The target is the ATP phosphoribosyltransferase regulatory subunit from Gammaproteobacteria.

Its sequence is: VLHTKPQNFNATRAPLQLGAELYGHDSIEADVEMVDVMLGLIENMYTLQGAHLDLGHVGLFRSLVKYAGLSKNEEHELSDLYQRKALPELAEFTQNLNMGSDFYALGRYSSDLEALQANLSANILQDAEFKSALDALKTTLVQIKGRWPNLNIGIDVVELRSYHYHPGLM

Our starting minibinder is: MSEKKPIKIVVEPDITIYGPAGDELARLTLPNPPKPDPDDDDFEIVHLPAPRSDEPEVIAEMPRWFARRWRRR

Predicted structure:
């Protein structure tokens, strides 16, 4: 009856869902497949010459929000600032925010994985959820680069469209 | 087969993929992006072939004008 990958009844128990989210193994392969299929579809319609692909992982922002215990209003303010790329306002907003330097780093180094990691606190880098999301992004990036070696590929760790998908509280 | 939630492909003018949970997975920027057809803006379910033999096919929701252009290639 159930033929899903990873072949578990994901709807039956919370521990199974948590385990899958925590490690991200099946979601990494699924993410790579979905991106791979999209790129193949586009290549049949258009040239990828001069194209640029950005990869992200919503788990970075979500886990940091969870770790820091931010209010919904604080989360919305950050999402707006990230989308507008308003770095001076972001610096001001994060000055007195719990884990503020980490939220600033997400915005400031959103496209530079090495710089991002160098400017994140040890506390969040050691957080299981955040680390899992960061490892998943790195793995996805490596695998897509291997499959599409001539494609210009970067990251954007503050991809705010996932937060705009949820109702009109923009 | 109980349910498969499609990925969603949006073209504006970047081509964005949203996973089944609604989160953005990737964004592709083309130097000459496709122009949306405002008169044909309904979405259509398309079954895309899996890149690996042991993986399920990908179900995608995309604009009908985009799907039509894909089928012509």

Every structure and outcome I describe is a computed prediction, unverified by experiment.

We begin with L28Y+L48Y, under which interaction with the target is predicted to be strongly disfavoured. Both leucines sit on binder strands: L28 rests against target L39, I42 and L53, and L48 against target V37 and L41. With tyrosines, the binder cannot be placed reliably. Larger rings with polar tips may fit these greasy patches poorly, though we cannot blame either alone.

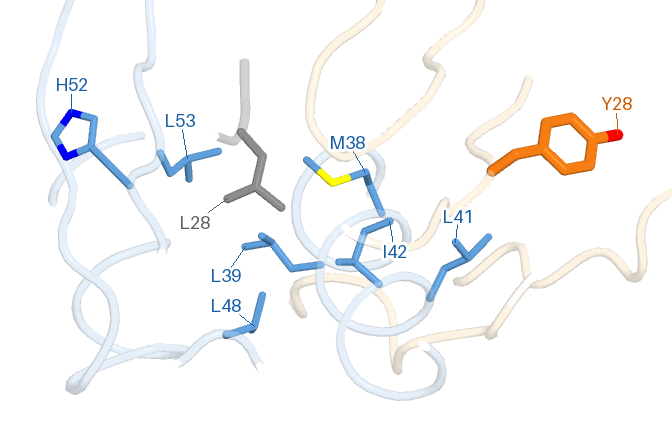
Here is L28Y, old side chain gray and new orange, with target residues including L39, I42 and L53 in blue. Only one of the repeated predictions is pictured each time, with dashes for its possible hydrogen bonds; the discussion ignores those that don't recur across predictions.

Next comes P56F, and my expectation is that it leaves binding about unchanged. This binder loop proline only grazes target E33, whereas phenylalanine lies against A30 and E33. The binder shifts, its R52 gaining a salt bridge to target D36 while its P51 leaves target E33. Perhaps these changes cancel. We keep the parent sequence, our best design so far.

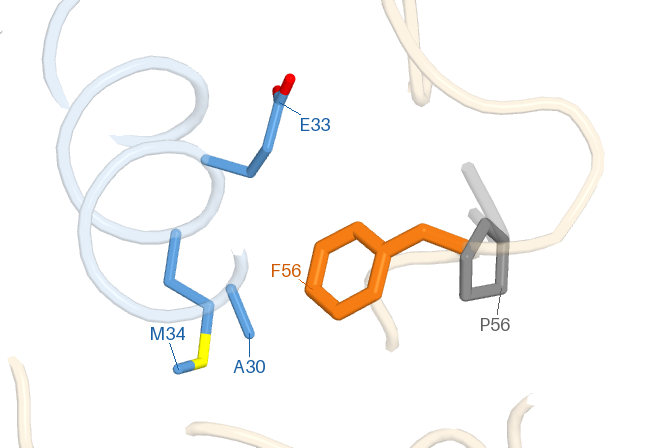
P56F is shown beside target A30, E33 and M34.

For G22V+E55N, we assess binding, and the variant is predicted to bind far less strongly than the parent sequence. In the binder's loops, G22 brushes target S162, and E55 lies against target E33 despite their like charges. Removing that repulsion sounds helpful, but no credible complex emerges. Possibly the loop needs glycine's flexibility, although the pair leaves that unresolved.

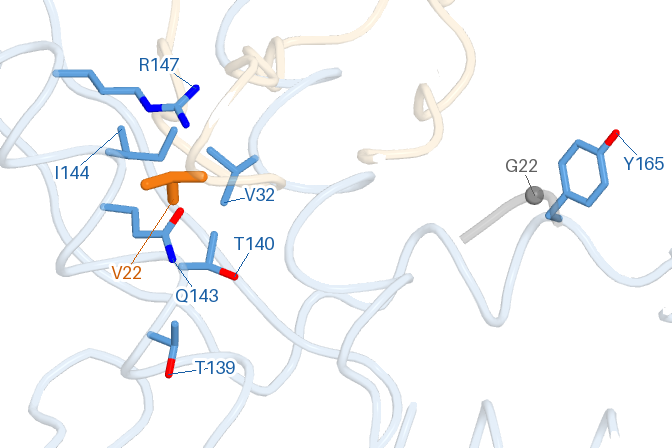
G22V appears with target residues including V32, Q143 and Y165.

Under K8F, our next step, interaction is expected to be heavily disfavoured. K8, on the binder's first strand, has no stable target partner, yet phenylalanine leaves the binder without a dependable placement. The contacts do not explain this.

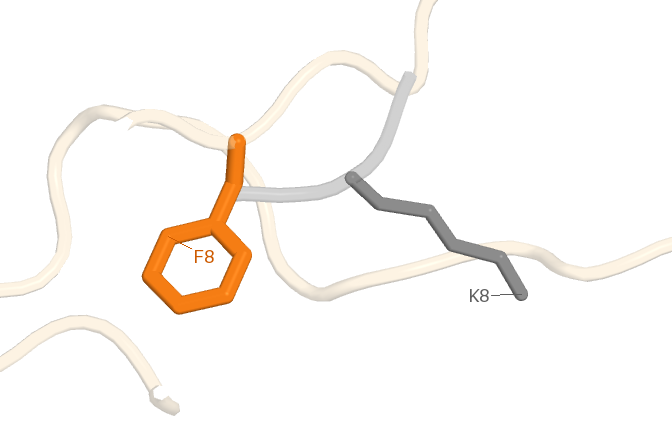
K8F is shown with no target residue close enough to draw.

Now take G22E, which I predict weakens binding. Where glycine skimmed target S162, glutamate makes a backbone-to-backbone hydrogen bond with target Y163. But the binder moves, parting its Y18 from target R161 and its E24 from target E159. The rearrangement may cost more than the new bond returns.

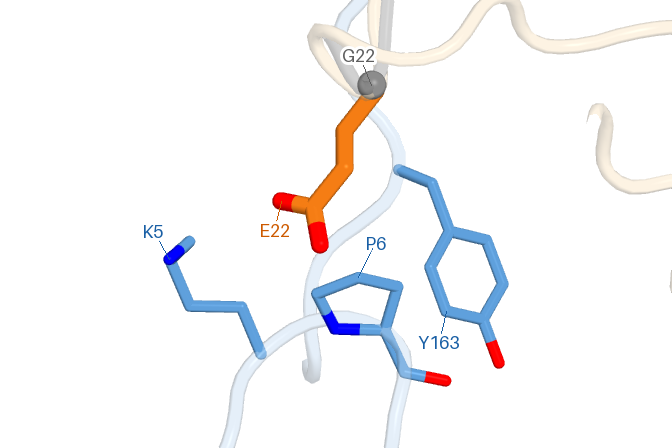
G22E appears with target K5, P6 and Y163.

When we assess L28K+E55R, modelled binding is much weaker than for the parent sequence, with no trustworthy arrangement of the two chains. Arginine at binder position 55 could in principle attract target E33. Lysine at 28, however, would bring a charge among hydrophobic target L39, I42 and L53. I suspect that burial, though it is not isolated here.

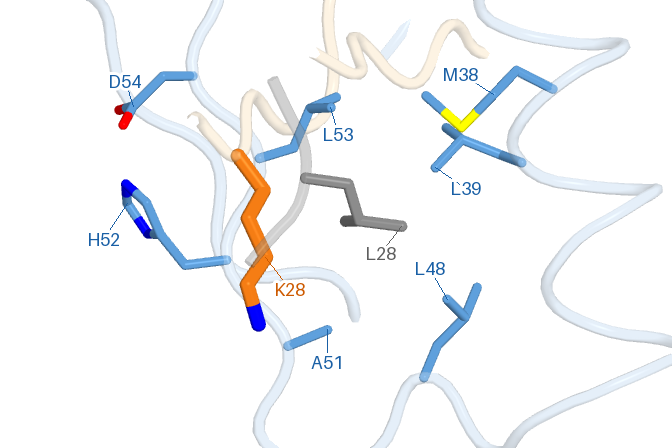
L28K is shown among target residues including M38, L39 and L53.

Under T16R, interaction is predicted to be essentially unaffected. The threonine, on the binder's second strand, has no lasting contact; arginine reaches target R161, pressing like charges together. The binder shifts, and its E24 hydrogen-bonds to the backbone of that same target residue. Repulsion may offset the added contact, and the parent sequence stays.

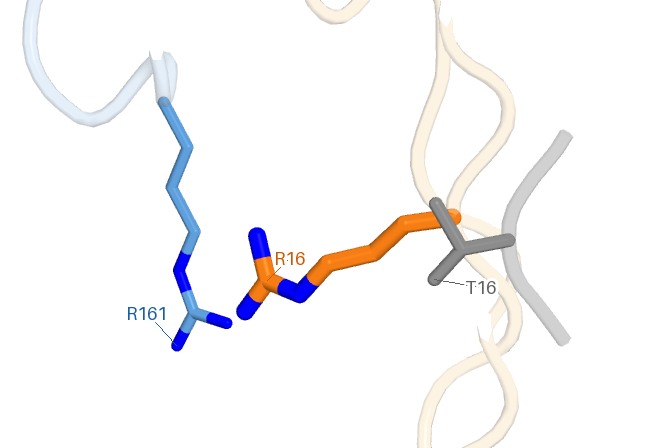
T16R appears beside target R161.

Our next mutation is R27N, and my prediction is that it greatly weakens binding. R27, on the binder's third strand, pairs its backbone with target D54 and forms salt bridges to target D54 and D156. Asparagine is shorter and neutral, and yields no convincing complex. This acidic patch probably needs a long, positive partner.

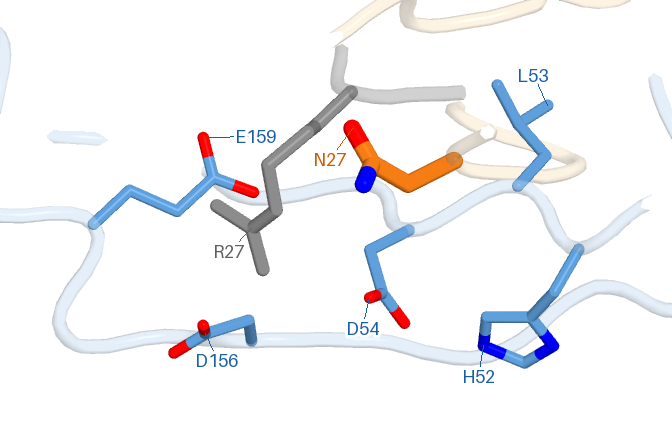
R27N is shown near target residues including D54, D156 and E159.

Assessing D54E+F66Y, we find predicted binding far below that of the parent sequence. Binder D54 lies in a loop without a regular partner, while F66, on the binder's helix, nestles against target L41, I42 and M45. The variant finds no reliable position. Burying tyrosine's hydroxyl is a plausible penalty, but either mutation could contribute.

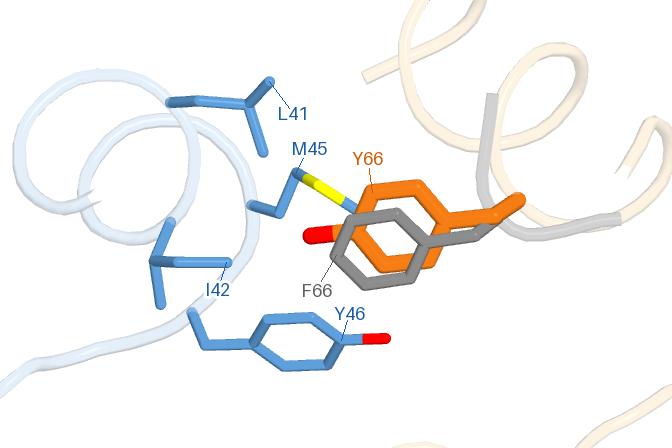
F66Y appears with target L41, I42, M45 and Y46.

Under E24D, we expect interaction to be disfavoured. In the binder's loop, E24 sits near negatively charged target E159; the shorter aspartate sits near target D31 instead. Although binder R27 gains contact with target L160, we seem merely to have exchanged one repulsion for another.

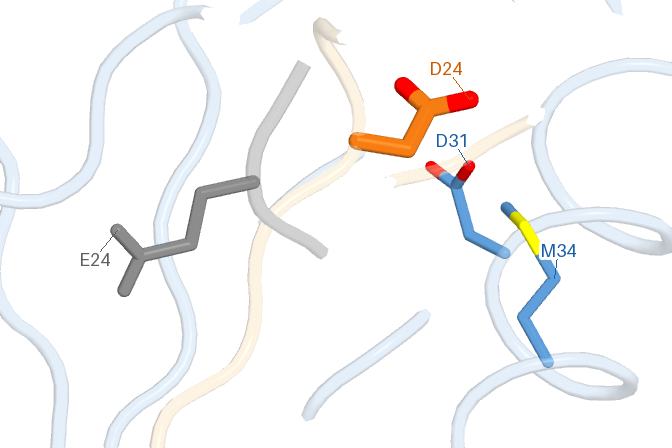
E24D is shown with target D31 and M34.

The next step is V10T+E24L, and my prediction is that it strengthens binding. Position 10, on the binder's first strand, makes no persistent target contact before or after. Leucine at 24 rests against target E159 without the former charge conflict. Binder L25, A26 and P51 also gain contacts with target D31, V35 and D36, respectively. Relief of repulsion is a reasonable explanation, though neither mutation is tested alone. Both enter the parent sequence.

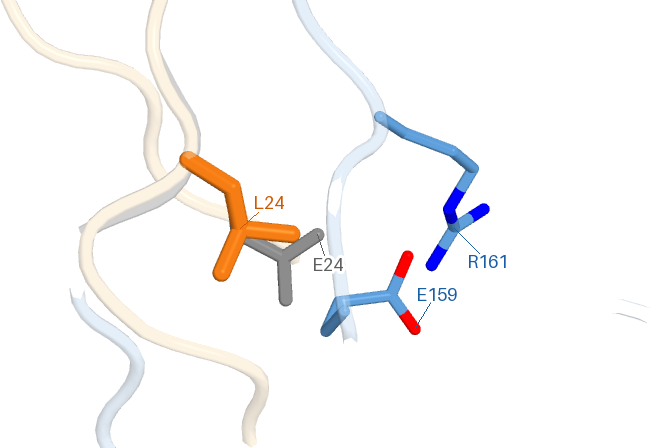
E24L appears beside target E159 and R161.

We then assess K8F+E61R, which is computed to bind less strongly than this new parent sequence. Binder K8 now lies against target Y163, and phenylalanine keeps that contact. E61, on the binder's fifth strand, only brushes the same tyrosine, whereas arginine hydrogen-bonds to it. These contacts offer no clear reason for the decline.

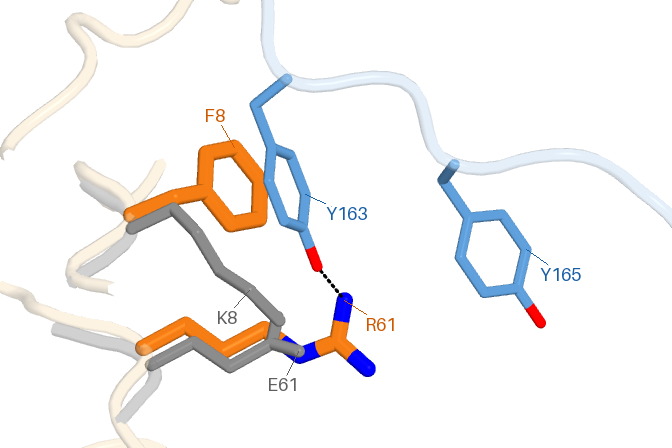
K8F+E61R is shown with target Y163 and Y165.

Under I17L+E61R, interaction is predicted to be sharply disfavoured. On the binder's second strand, I17 touches target M38, while leucine reaches M34 and V35 as well. Binder R61, however, loses the glancing contact with target Y163. The binder shifts, separating its L30 from target Y46 and its P51 from target D36. This step alone cannot tell us which mutation is responsible.

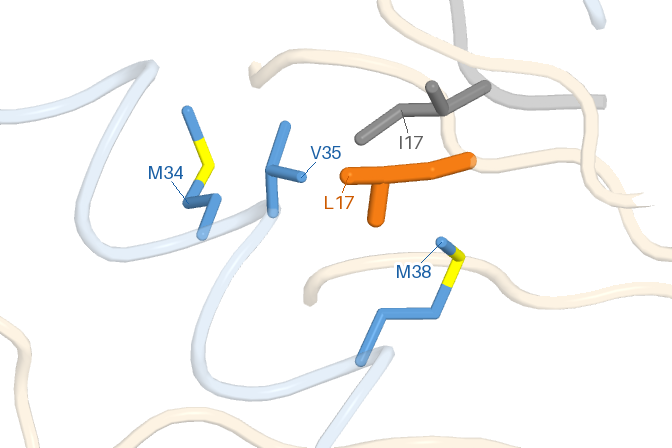
I17L, from this pair, appears with target M34, V35 and M38.

Taking E61R by itself, I expect greatly weakened binding. Again arginine has no stable partner where glutamate grazed target Y163. The binder repositions, its R52 forming a salt bridge with target E33 as its P51 leaves target D36. So this mutation is sufficient for a large predicted loss, perhaps through an indirect effect on how the binder sits.

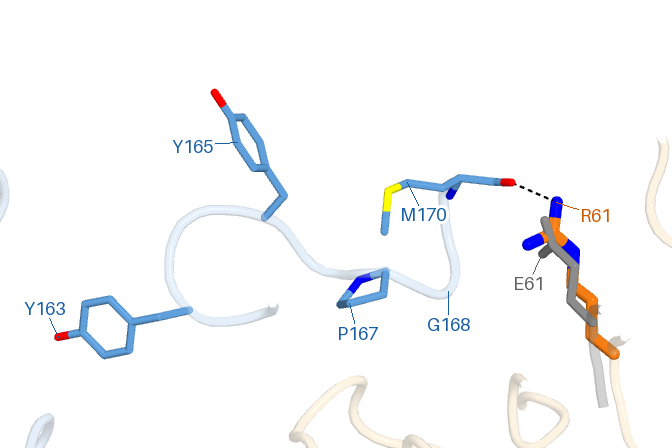
E61R is shown near target residues including Y163, Y165 and P167.

With K8F assessed alone, modelled binding is much weaker than for the parent sequence. Lysine rested on target Y163; phenylalanine rests on Y165, and the binder moves. Notice that K8F and E61R each fare worse alone than together, so their effects do not simply add.

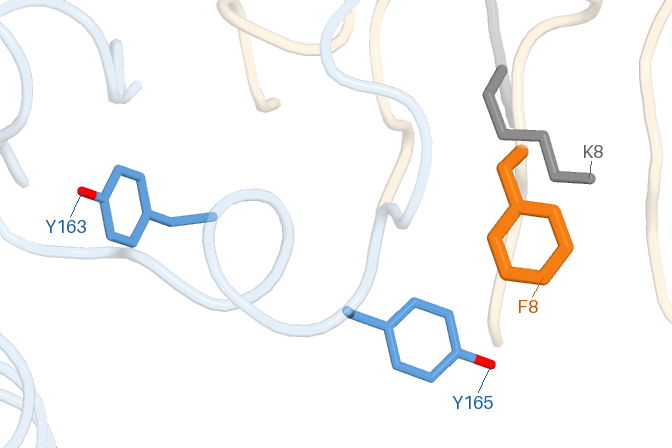
K8F appears beside target Y163 and Y165.

For I17L on its own, my prediction is stronger binding. Leucine again extends the contact from target M38 to M34 and V35, although binder L25 and A26 let go of target D31 and V35. The two side chains are the same size, so leucine's different branching probably suits this helix better. The earlier pair's loss therefore points to E61R. We carry I17L forward.

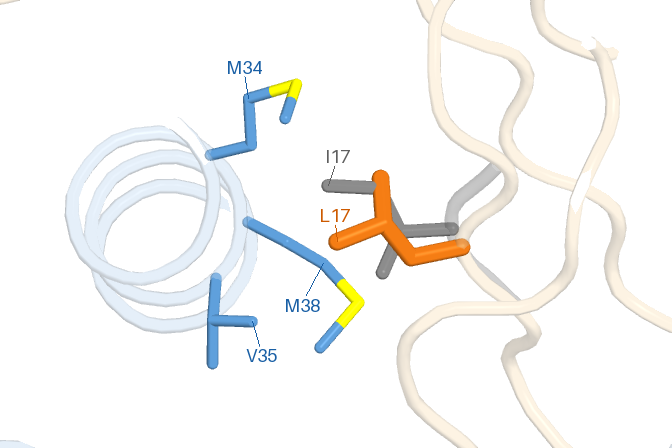
I17L alone is shown with target M34, V35 and M38.

That gives us the best design overall, V10T+I17L+E24L, with a confidently modelled interface and predicted binding far better than at the start.

Its sequence is: MSEKKPIKITVEPDITLYGPAGDLLARLTLPNPPKPDPDDDDFEIVHLPAPRSDEPEVIAEMPRWFARRWRRR

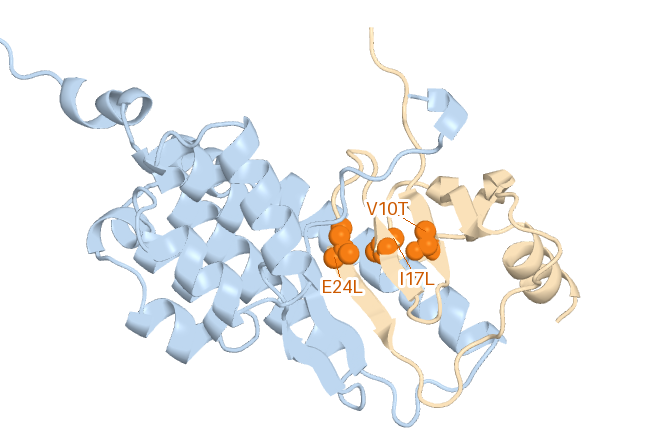
The whole final complex has the target pale blue, the binder pale orange and the side chains of V10T+I17L+E24L as orange spheres.

So what does this target want? The predictions favour hydrophobic side chains of the appropriate shape along the target's surface from M34 to Y46. Binder I7, I15, L17 and L25 cover the area around target M34 and M38; binder L28, L30, L48, F66 and W70 cover the area around target L41, I42 and M45. Leucine at 17 is the one mutation that helps in isolation.

Beside that surface, the favoured design pairs the backbones of binder L25, R27 and T29 with target G56, D54 and H52. It keeps positive R27 facing target D54, D156 and E159, and negative binder D23 facing target R62. At binder position 24, an uncharged leucine appears preferable to either acid, at least alongside V10T.

The predictions argue against replacing binder R27 with asparagine, K8 with phenylalanine or E61 with arginine, and they favour keeping glycine at 22. More tentatively, since the evidence comes from paired mutations, they discourage a charge at binder position 28 and tyrosine at 28, 48 or 66, where the target offers mostly nonpolar partners.